# Side-chain edits in an antibody Fv modelled against a bacterial four-helix bundle protein

The starting design was an antibody Fv that sat against the C-terminal helix and neighbouring loops of its target, a bacterial four-helix bundle protein. All structures and binding effects were computed, not measured, and may be mistaken.

Target sequence: MGIECFEQLDVWQESHQLVLLVYRDTGALPMDEKLGLVSQMRRSAVSVPANIAEGFKRRGTADKIRFYNIAQASLEELRYYFILCRDLEYGIAYDSSVEKAERVGKMLNALIKSIERSL

Starting design: VH: QVQLVESGGGVVRPGRSLRLSCAASGFTLSDYLMNWVRQAPGKGLEWVAYINDDGDKKYYRDSVKGRFTISRDDSKNTLYLQMNSLRTEDTAVYYCARADLVEFESSLFGWIIDVWGLGTTVTVSS VL: DIVMTQSPLSLSVTPGEPASISCRSSQSLVDDDGLNFLDWYLQKPGHSPQLLIYLASNRVSGVPDRFSGSGSGTEYTLKISRVEAEDVGVYYCMQNEQNPKTFGQGTKLEIK

This is the structural model for those sequences.
């Protein structure tokens, strides 16, 4: 009855693809950003599916929502980095990155709302 | 293996009180929303109350609000229904029922009542 | 309160023949995400209720595939493609869209 592992979640799958996009795009950033913006972007991107996976495993409703909220915050941080990369003219795929981040955000909102609806 | 067993029913006069217990086995009560549902003799099902997994949200049907109190003791894996100021229309079999969070297509969750107890009979008569 | 109205209230079916039970709600049971908050239960004679179908169309594990649910909004249907003797009992729909949770009146299924 239902999904048994986090890999089956559509929101996890979409957020994982976002991570792969961030790793590809940050590979082309200037070398002086390797320990700066590259590191920060990759950390916030990975945090999204990681917290979704952890929230999936939590049994308590409040705990699940807490981890999904952390994923939301990491996604917003990442969206800032996309804006920064655009304004610094670092040549990332800005439009497609923002579009995918927005899809993940909508899915994450729907997931949280579905848990809260019967509370 | 998963089981809910109610107790504490009986025959009482109007205005009196009863406390129902529901013992859970085969699962951890604190992981679930819990409900009481009743069925008057020869009648259909009627939802009475629920309590969320943290115990901080409780909801009652209007006809029992102020008279009935749902509670849980997770250390004893037990759900309770305190029924005060009983009326003849409260006569029913009372079931406790577990609600589980189920994920389905499109990665959305829904709460469903998946496990029902055996029932305990409350009769309120003059 | 959302009023749930079932029809028919009683149904007598020859074994092997189909059966259909309707459930109508006084308000839409569909949320913004398209979920239909309607569940179906069977109460066999002398037993507690058991869940058959959740969220209008999802069959519980172990429920035979001759049971199917459909519908949206305010109209929902439970179908049994070939009725068997073990299907005897009272069928209830329940809405879980809002509190208080409410059931239909029940449909008694009997074998001819």
């Amino acid at each position: 009855m239902g999904i048994e592992c986090f890999e089956q979640l559509d929101v996890w799958q979409e957020s994982h693809q976002l991570v792969l996009l961030v790793y590809r795009d940050t590979g082309a950033l200037p070398m002086d950003e390797k320990l700066g913006l590259v590191s920060q972007m990759r950390r916030s991107a990975v945090s999204v599916p990681a917290n979704i996976a952890e929230g999936f495993k939590r049994r308590g409703t409040a705990d699940k929502i807490r981890f999904y909220n952390i994923a939301q915050a990491s996604l917003e941080e990442l969206r800032y980095y996309f804006i920064l990369c655009r304004d610094l003219e670092y040549g990332i795929a800005y439009d497609s990155s923002v579009e995918k981040a927005e899809r993940v955000g909508k899915m994450l909102n729907a997931l949280i709302k579905s848990i809260e609806r019967s509370l | 293996q998963v089981q809910l067993v109610e107790s504490g029913g009986g025959v009482v006069r109007p205005g009196r009180s009863l406390r129902l217990s529901c013992a859970a086995s085969g699962f951890t009560l604190s992981d679930y929303l819990m409900n009481w549902v009743r069925q008057a003799p020869g009648k259909g099902l009627e939802w009475v109350a629920y309590i969320n997994d943290d115990g901080d949200k409780k909801y009652y049907r209007d006809s029992v609000k102020g008279r009935f109190t749902i509670s849980r003791d997770d250390s004893k894996n037990t759900l309770y229904l305190q029924m005060n100021s009983l009326r003849t229309e409260d006569t029913a079999v009372y079931y406790c029922a577990r609600a589980d969070l189920v994920e389905f297509e499109s990665s959305l969750f829904g709460w469903i009542i998946d496990v029902w107890g055996l029932g305990t009979t409350v009769t309120v008569s003059s | 309160d959302i009023v749930m109205t079932q029809s028919p209230l009683s149904l007598s079916v020859t074994p092997g023949e189909p059966a259909s039970i309707s459930c109508r709600s006084s308000q839409s049971l569909v949320d913004d995400d398209g979920l239909n908050f309607l569940d179906w239960y069977l109460q066999k004679p002398g037993h507690s209720p058991q869940l058959l179908i959740y969220l209008a169309s999802n069959r519980v594990s172990g429920v035979p595939d001759r049971f199917s649910g459909s519908g949206s909004g305010t109209e929902y249907t439970l179908k049994i493609s070939r009725v068997e003797a073990e299907d005897v009992g009272v069928y209830y729909c329940m809405q879980n869209e809002q509190n208080p949770k409410t059931f239909g009146q029940g449909t008694k299924l009997e074998i001819k």

Numbering is sequential along each chain and follows no antibody scheme. Binder residues are marked VH or VL, and unmarked residues belong to the target.

CDR-H3 supplied the hydrophobic centre of the interface, with VH Leu101, VH Leu108, VH Phe109 and VH Trp111 gathered around the stretch from Ala110 to Leu119. The same loop reached the target's N-terminal region, while CDR-H2 formed hydrogen bonds with Thr61 and Ser118. Acidic residues in CDR-H1 and the light chain paired with Arg59, Lys113 and Arg117. Each variant was made from, and compared with, the best design so far, termed the incumbent.

## VH Phe109Asn

The VH Phe109Asn variant, set against the starting design, was a weaker predicted binder and was dropped. The phenylalanine had rested on Leu111, Ser114 and Ile115. The variant could not be placed reliably on the target, so its contacts were unknown, although a small polar amide would presumably cover this largely hydrophobic patch poorly.

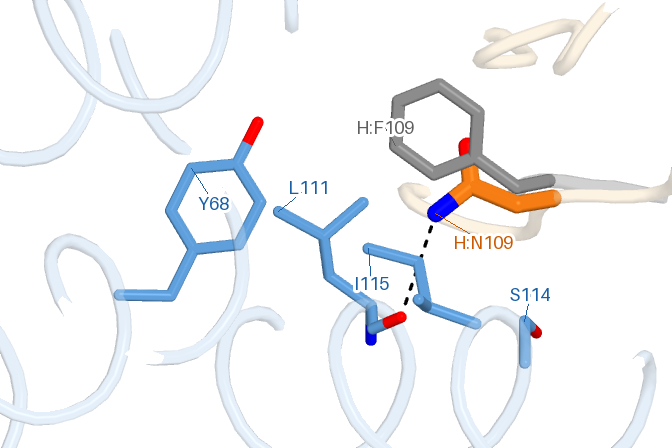
VH Phe109Asn, with the old side chain in gray, the new one in orange, and target Tyr68, Leu111, Ser114 and Ile115 in blue. These views use one predicted model apiece and draw its polar contacts as dashes; only those that persist from model to model count as bonds in the text.

## VH Asp31Arg

In the VH Asp31Arg variant, modelled binding was weaker than in the incumbent, which was retained. The aspartate had formed a salt bridge with Arg59. No dependable pose emerged for the variant, but reversing the charge probably exchanged attraction for repulsion.

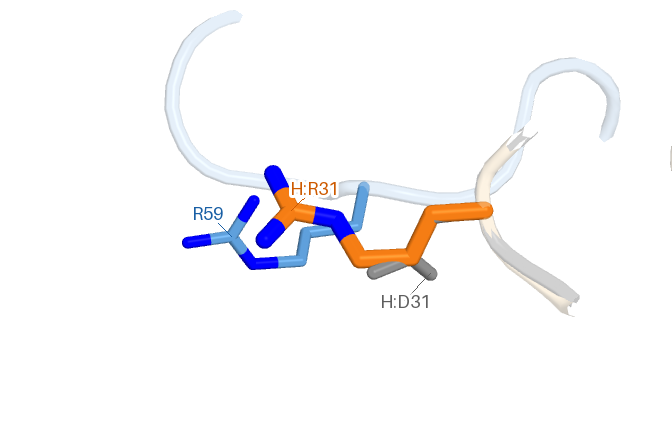
VH Asp31Arg near target Arg59, with the variant laid onto the earlier design's pose.

## VH Ile112Leu

Modelling indicated that VH Ile112Leu left the interface about as strong as before, and the edit was not kept. The isoleucine had touched Met1, whereas leucine made no lasting contact. Elsewhere, VH Glu103 reached Phe56 and formed a main-chain hydrogen bond with Ile3, as VH Glu105 did with Asp10. These gains may have offset the loss.

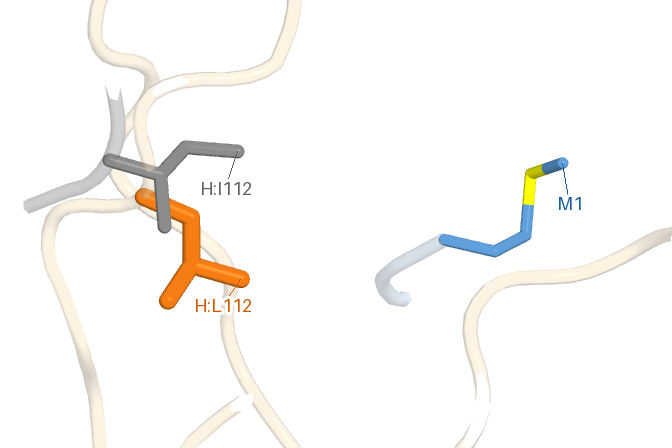
VH Ile112Leu beside target Met1.

## VH Phe109Tyr

With VH Phe109Tyr in place, the Fv was expected to bind better, and this variant became the incumbent. Tyrosine preserved the contacts with Leu111, Ser114 and Ile115, including the hydrogen bond from its backbone to Ser114. It also lay against Lys64 and Tyr68 and formed hydrogen bonds with them. The added hydroxyl apparently found polar partners beside the hydrophobic patch without unseating the ring.

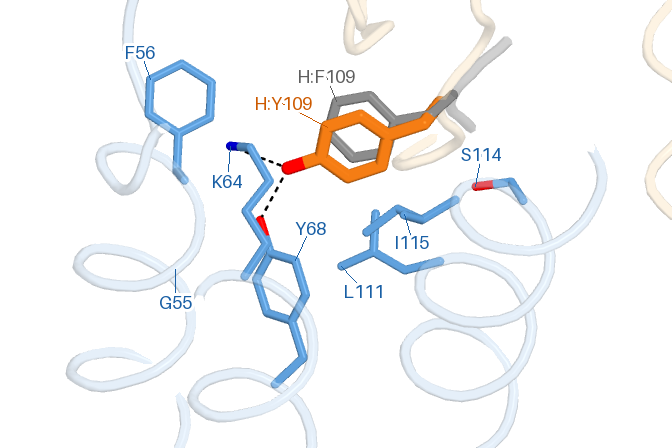
VH Phe109Tyr among target Lys64, Tyr68, Leu111, Ser114 and Ile115.

## VH Glu103Pro

The VH Glu103Pro variant was a stronger predicted binder than the incumbent and replaced it. Glutamate had contacted Ile3 and Leu9, whereas proline sat against Ile3 and Phe56, and VL Tyr54 lost touch with Met1. A nonpolar ring probably suited these hydrophobic neighbours better than a carboxylate did, and proline may also have stiffened the loop.

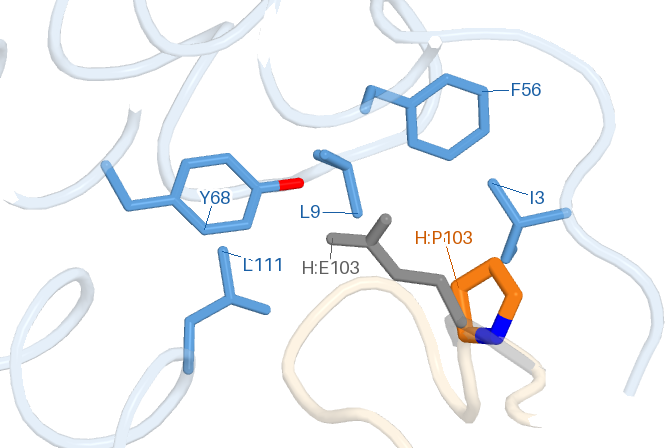
VH Glu103Pro with target Ile3, Leu9 and Phe56.

## VL Asn99Tyr

In the VL Asn99Tyr variant, computed binding was about as strong as in the incumbent, so asparagine stayed. Neither residue engaged the target consistently from this CDR-L3 position, which may explain the indifference. Elsewhere, VH Trp111 moved its hydrogen bond from the backbone of Ile115 to that of Ser118, and VH Pro103 lost contact with Phe56.

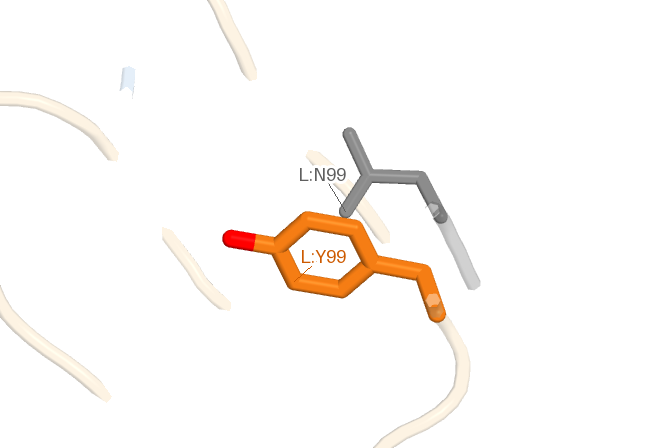
VL Asn99Tyr, with no target residue close enough to be drawn.

## VH Tyr109Asn

Modelling indicated that VH Tyr109Asn greatly weakened the interface, and tyrosine was retained. Asparagine still touched Ser114 and Ile115 and added a hydrogen bond to Ser114, but all contact with Lys64, Tyr68 and Leu111 from this position disappeared. New hydrogen bonds from VH Pro103 and VH Trp111 to the target backbone did not compensate. The side chain seemed too short to span the site.

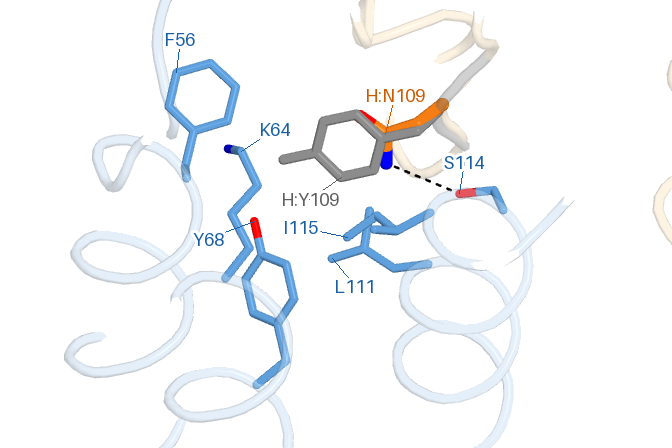
VH Tyr109Asn among target Lys64, Tyr68, Leu111, Ser114 and Ile115.

## VH Leu108Phe

With VH Leu108Phe in place, the Fv was predicted to bind better, and the edit was carried forward. Both side chains lay on Ala110 and Ser114, so the contacts alone did not explain the gain. Such small residues leave a shallow surface on a helix, which a flat aromatic ring may have covered more fully.

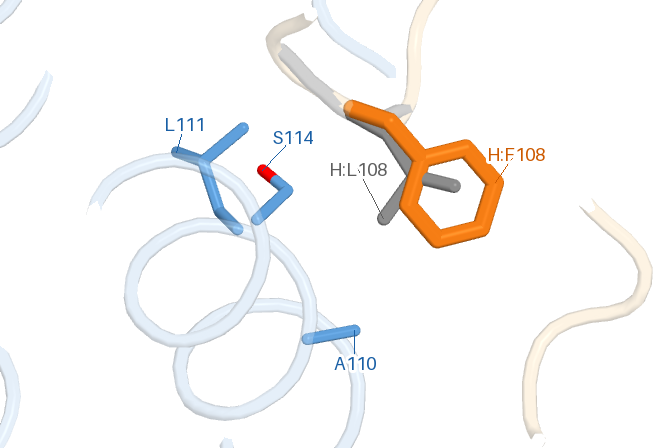
VH Leu108Phe beside target Ala110, Leu111 and Ser114.

## VH Glu105Asp

The VH Glu105Asp variant, set against the incumbent, was a roughly equivalent binder in the prediction and was not adopted. Glutamate had no persistent partner on the target, and aspartate only grazed Ile3 and Leu9. Shortening a peripheral side chain while keeping its charge appeared to matter little.

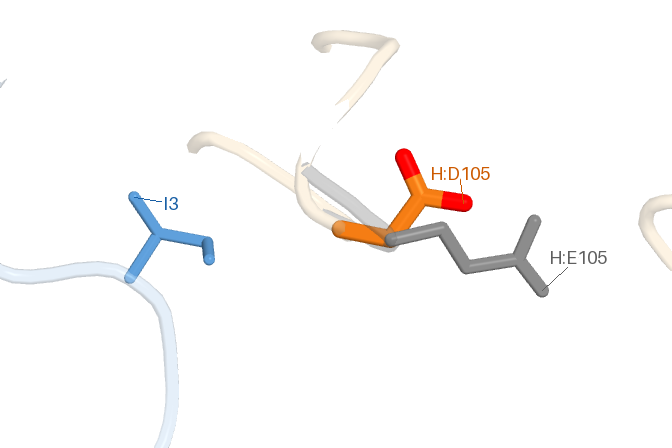
VH Glu105Asp near target Ile3.

## VH Lys57Tyr

In the VH Lys57Tyr variant, the modelled association was weaker than in the incumbent, and lysine was kept. This CDR-H2 lysine had leaned on Leu119 and formed a hydrogen bond with its backbone, whereas tyrosine merely brushed that residue. Because Leu119 ended the modelled chain, a flexible, positively charged side chain may have been the better match for its terminal oxygens.

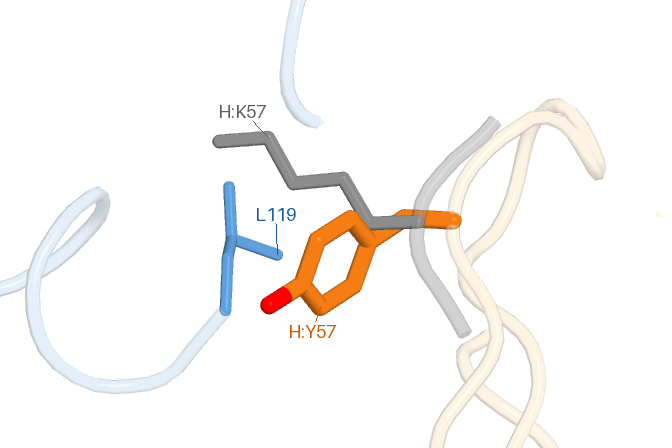
VH Lys57Tyr beside target Leu119.

## VH Tyr109Phe

According to the model, the reversion VH Tyr109Phe weakened the interface, leaving the incumbent unchanged. Phenylalanine occupied much the same site and also touched Phe56, but it no longer packed against Ser114 and could not form the hydrogen bonds to Lys64 and Tyr68. This supported the inference that tyrosine owed its advantage to the hydroxyl.

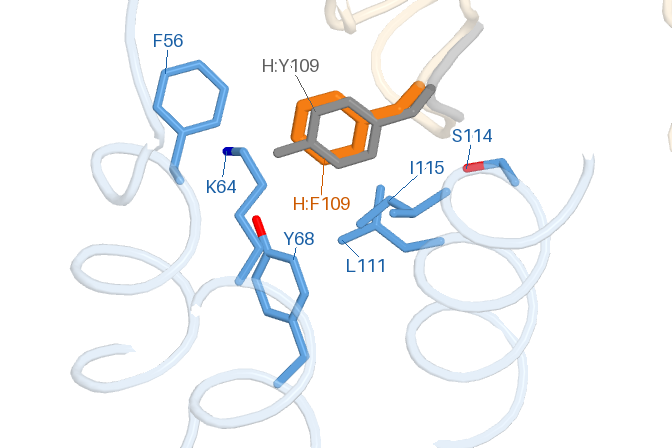
VH Tyr109Phe among target Phe56, Lys64, Tyr68, Leu111 and Ile115.

## VH Leu101Thr

With VH Leu101Thr in place, the Fv was expected to bind far worse, and the edit was discarded. Leucine had spanned Lys64 and Ile115, whereas threonine touched only Thr61. VH Tyr109 also lost its hydrogen bond to Lys64, VH Trp111 switched its hydrogen bond from the backbone of Ile115 to that of Ser118, and VH Tyr32 gained contact with Arg59. Leucine probably both filled a hydrophobic space and helped position Lys64 for VH Tyr109.

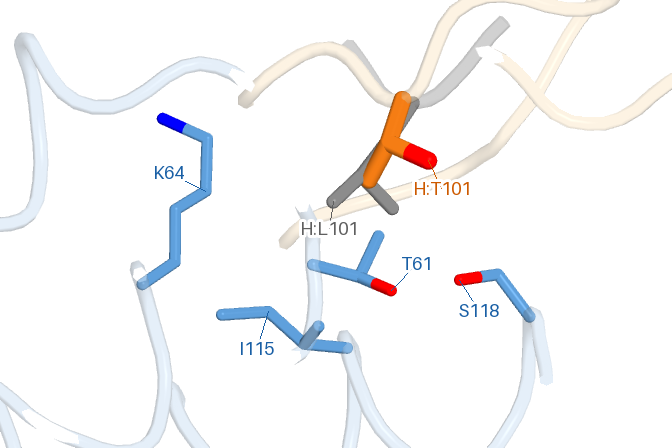
VH Leu101Thr with target Thr61, Lys64, Ile115 and Ser118.

## VH Tyr109Trp

The VH Tyr109Trp variant was a much weaker predicted binder than the incumbent and was set aside. Tryptophan kept hydrogen bonds with Tyr68 and Ser114 and reached Phe56, but lost the hydrogen bond to Lys64 and the close fit against Tyr68 and Ser114. These changes only partly explained so large a penalty. The bulkier indole may have fitted poorly in a space suited to a single ring.

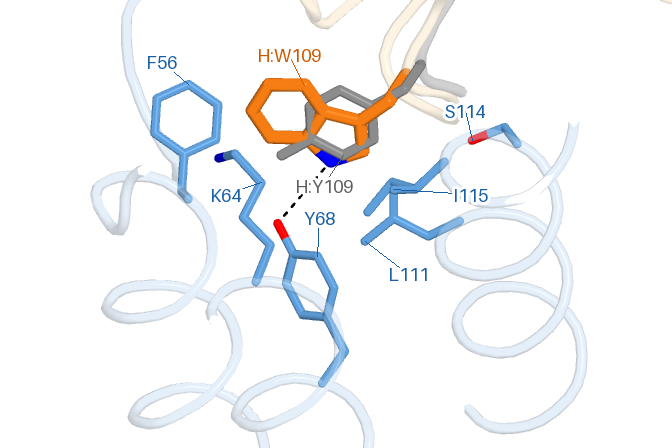
VH Tyr109Trp among target Phe56, Lys64, Tyr68, Leu111, Ser114 and Ile115.

## VH Ser106Asp

In the VH Ser106Asp variant, computed binding was weaker than in the incumbent, so serine remained. Aspartate preserved a main-chain hydrogen bond with Asp10 and touched Ile3, but gave up the serine's hydrogen bond to the backbone of Gln8. It also brought a negative charge close to Asp10, which probably added repulsion.

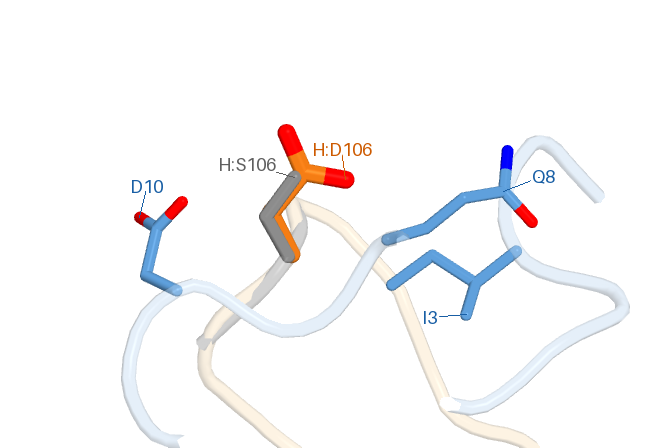
VH Ser106Asp near target Ile3, Gln8 and Asp10.

## VL Asn96Asp

Modelling indicated that VL Asn96Asp strengthened the interface, and the variant became the incumbent. Asparagine had made no stable contact, whereas the backbones of VL Asp96 and VL Glu97 now formed hydrogen bonds with Arg117. Meanwhile, VL Asp31 lost its salt bridge to Arg117, and VH Tyr109 ceased to pack against Lys64 while keeping its hydrogen bond there. The added negative charge may have drawn the arginine toward CDR-L3, although the new carboxylate formed no salt bridge itself.

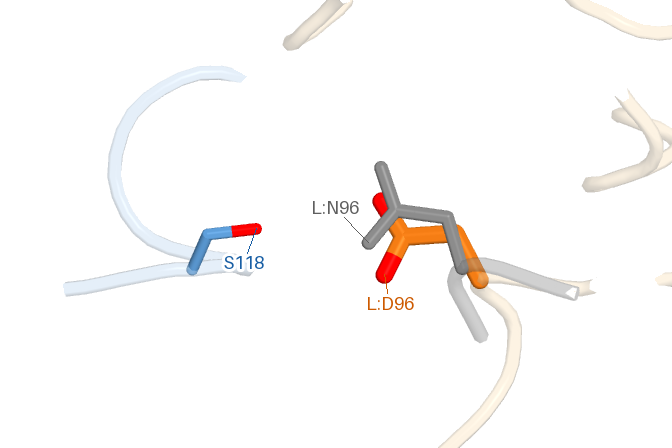
VL Asn96Asp near target Ser118.

## VL Phe37Asp

With VL Phe37Asp in place, the Fv was predicted to bind worse, and phenylalanine was retained. The ring had lain against Arg117, and aspartate replaced that contact with a salt bridge. However, VL Asp32 and VL Asp33 lost their salt bridges to Lys113, and VH Trp111 lost its hydrogen bond to Ile115, although VH Tyr109 settled back against Lys64. The new ion pair was apparently worth less than the aromatic support and surrounding interactions it displaced.

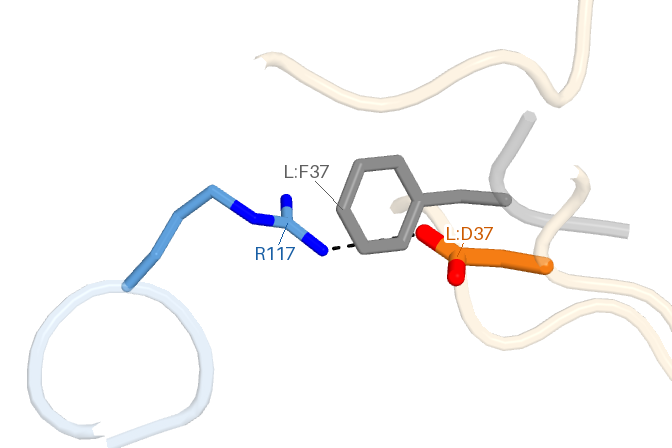
VL Phe37Asp beside target Arg117.

## VH Glu103Pro/Leu108Phe/Phe109Tyr with VL Asn96Asp

The best design overall combined VH Glu103Pro/Leu108Phe/Phe109Tyr with VL Asn96Asp. It was predicted to bind far better than the starting design, and its interface was modelled with confidence.

Final design: VH: QVQLVESGGGVVRPGRSLRLSCAASGFTLSDYLMNWVRQAPGKGLEWVAYINDDGDKKYYRDSVKGRFTISRDDSKNTLYLQMNSLRTEDTAVYYCARADLVPFESSFYGWIIDVWGLGTTVTVSS VL: DIVMTQSPLSLSVTPGEPASISCRSSQSLVDDDGLNFLDWYLQKPGHSPQLLIYLASNRVSGVPDRFSGSGSGTEYTLKISRVEAEDVGVYYCMQDEQNPKTFGQGTKLEIK

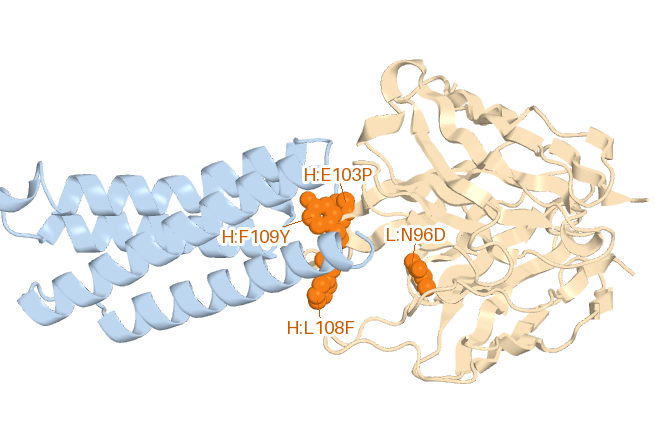
The whole final complex, with the target in pale blue, the binder in pale orange and the side chains that differ from the start as orange spheres.

The predictions favored a hydrophobic CDR-H3 core with well-placed polar groups. At VH 109 they preferred tyrosine, which covered Leu111 and Ile115 while forming hydrogen bonds with Lys64 and Tyr68. Around it they favored leucine at VH 101, proline at VH 103 against Ile3 and Phe56, and phenylalanine at VH 108 over Ala110 and Ser114. At the rim, they favored an acid at VH 31 near Arg59, lysine at VH 57 by the target's C-terminus, and a small neutral hydrogen-bonding residue at VH 106. Arg117 was best served by an aromatic ring at VL 37 and by hydrogen bonds from the CDR-L3 backbone, which appeared with aspartate at VL 96.

The edits most strongly disfavored were those that put a short polar side chain at VH 101 or VH 109, or enlarged VH Tyr109 to tryptophan. The predictions also argued against removing that tyrosine's hydroxyl, placing like charges near Arg59 or Asp10, and trading the ring at VL 37 for a salt bridge. The edits tried at VH 105, VH 112 and VL 99 made little predicted difference.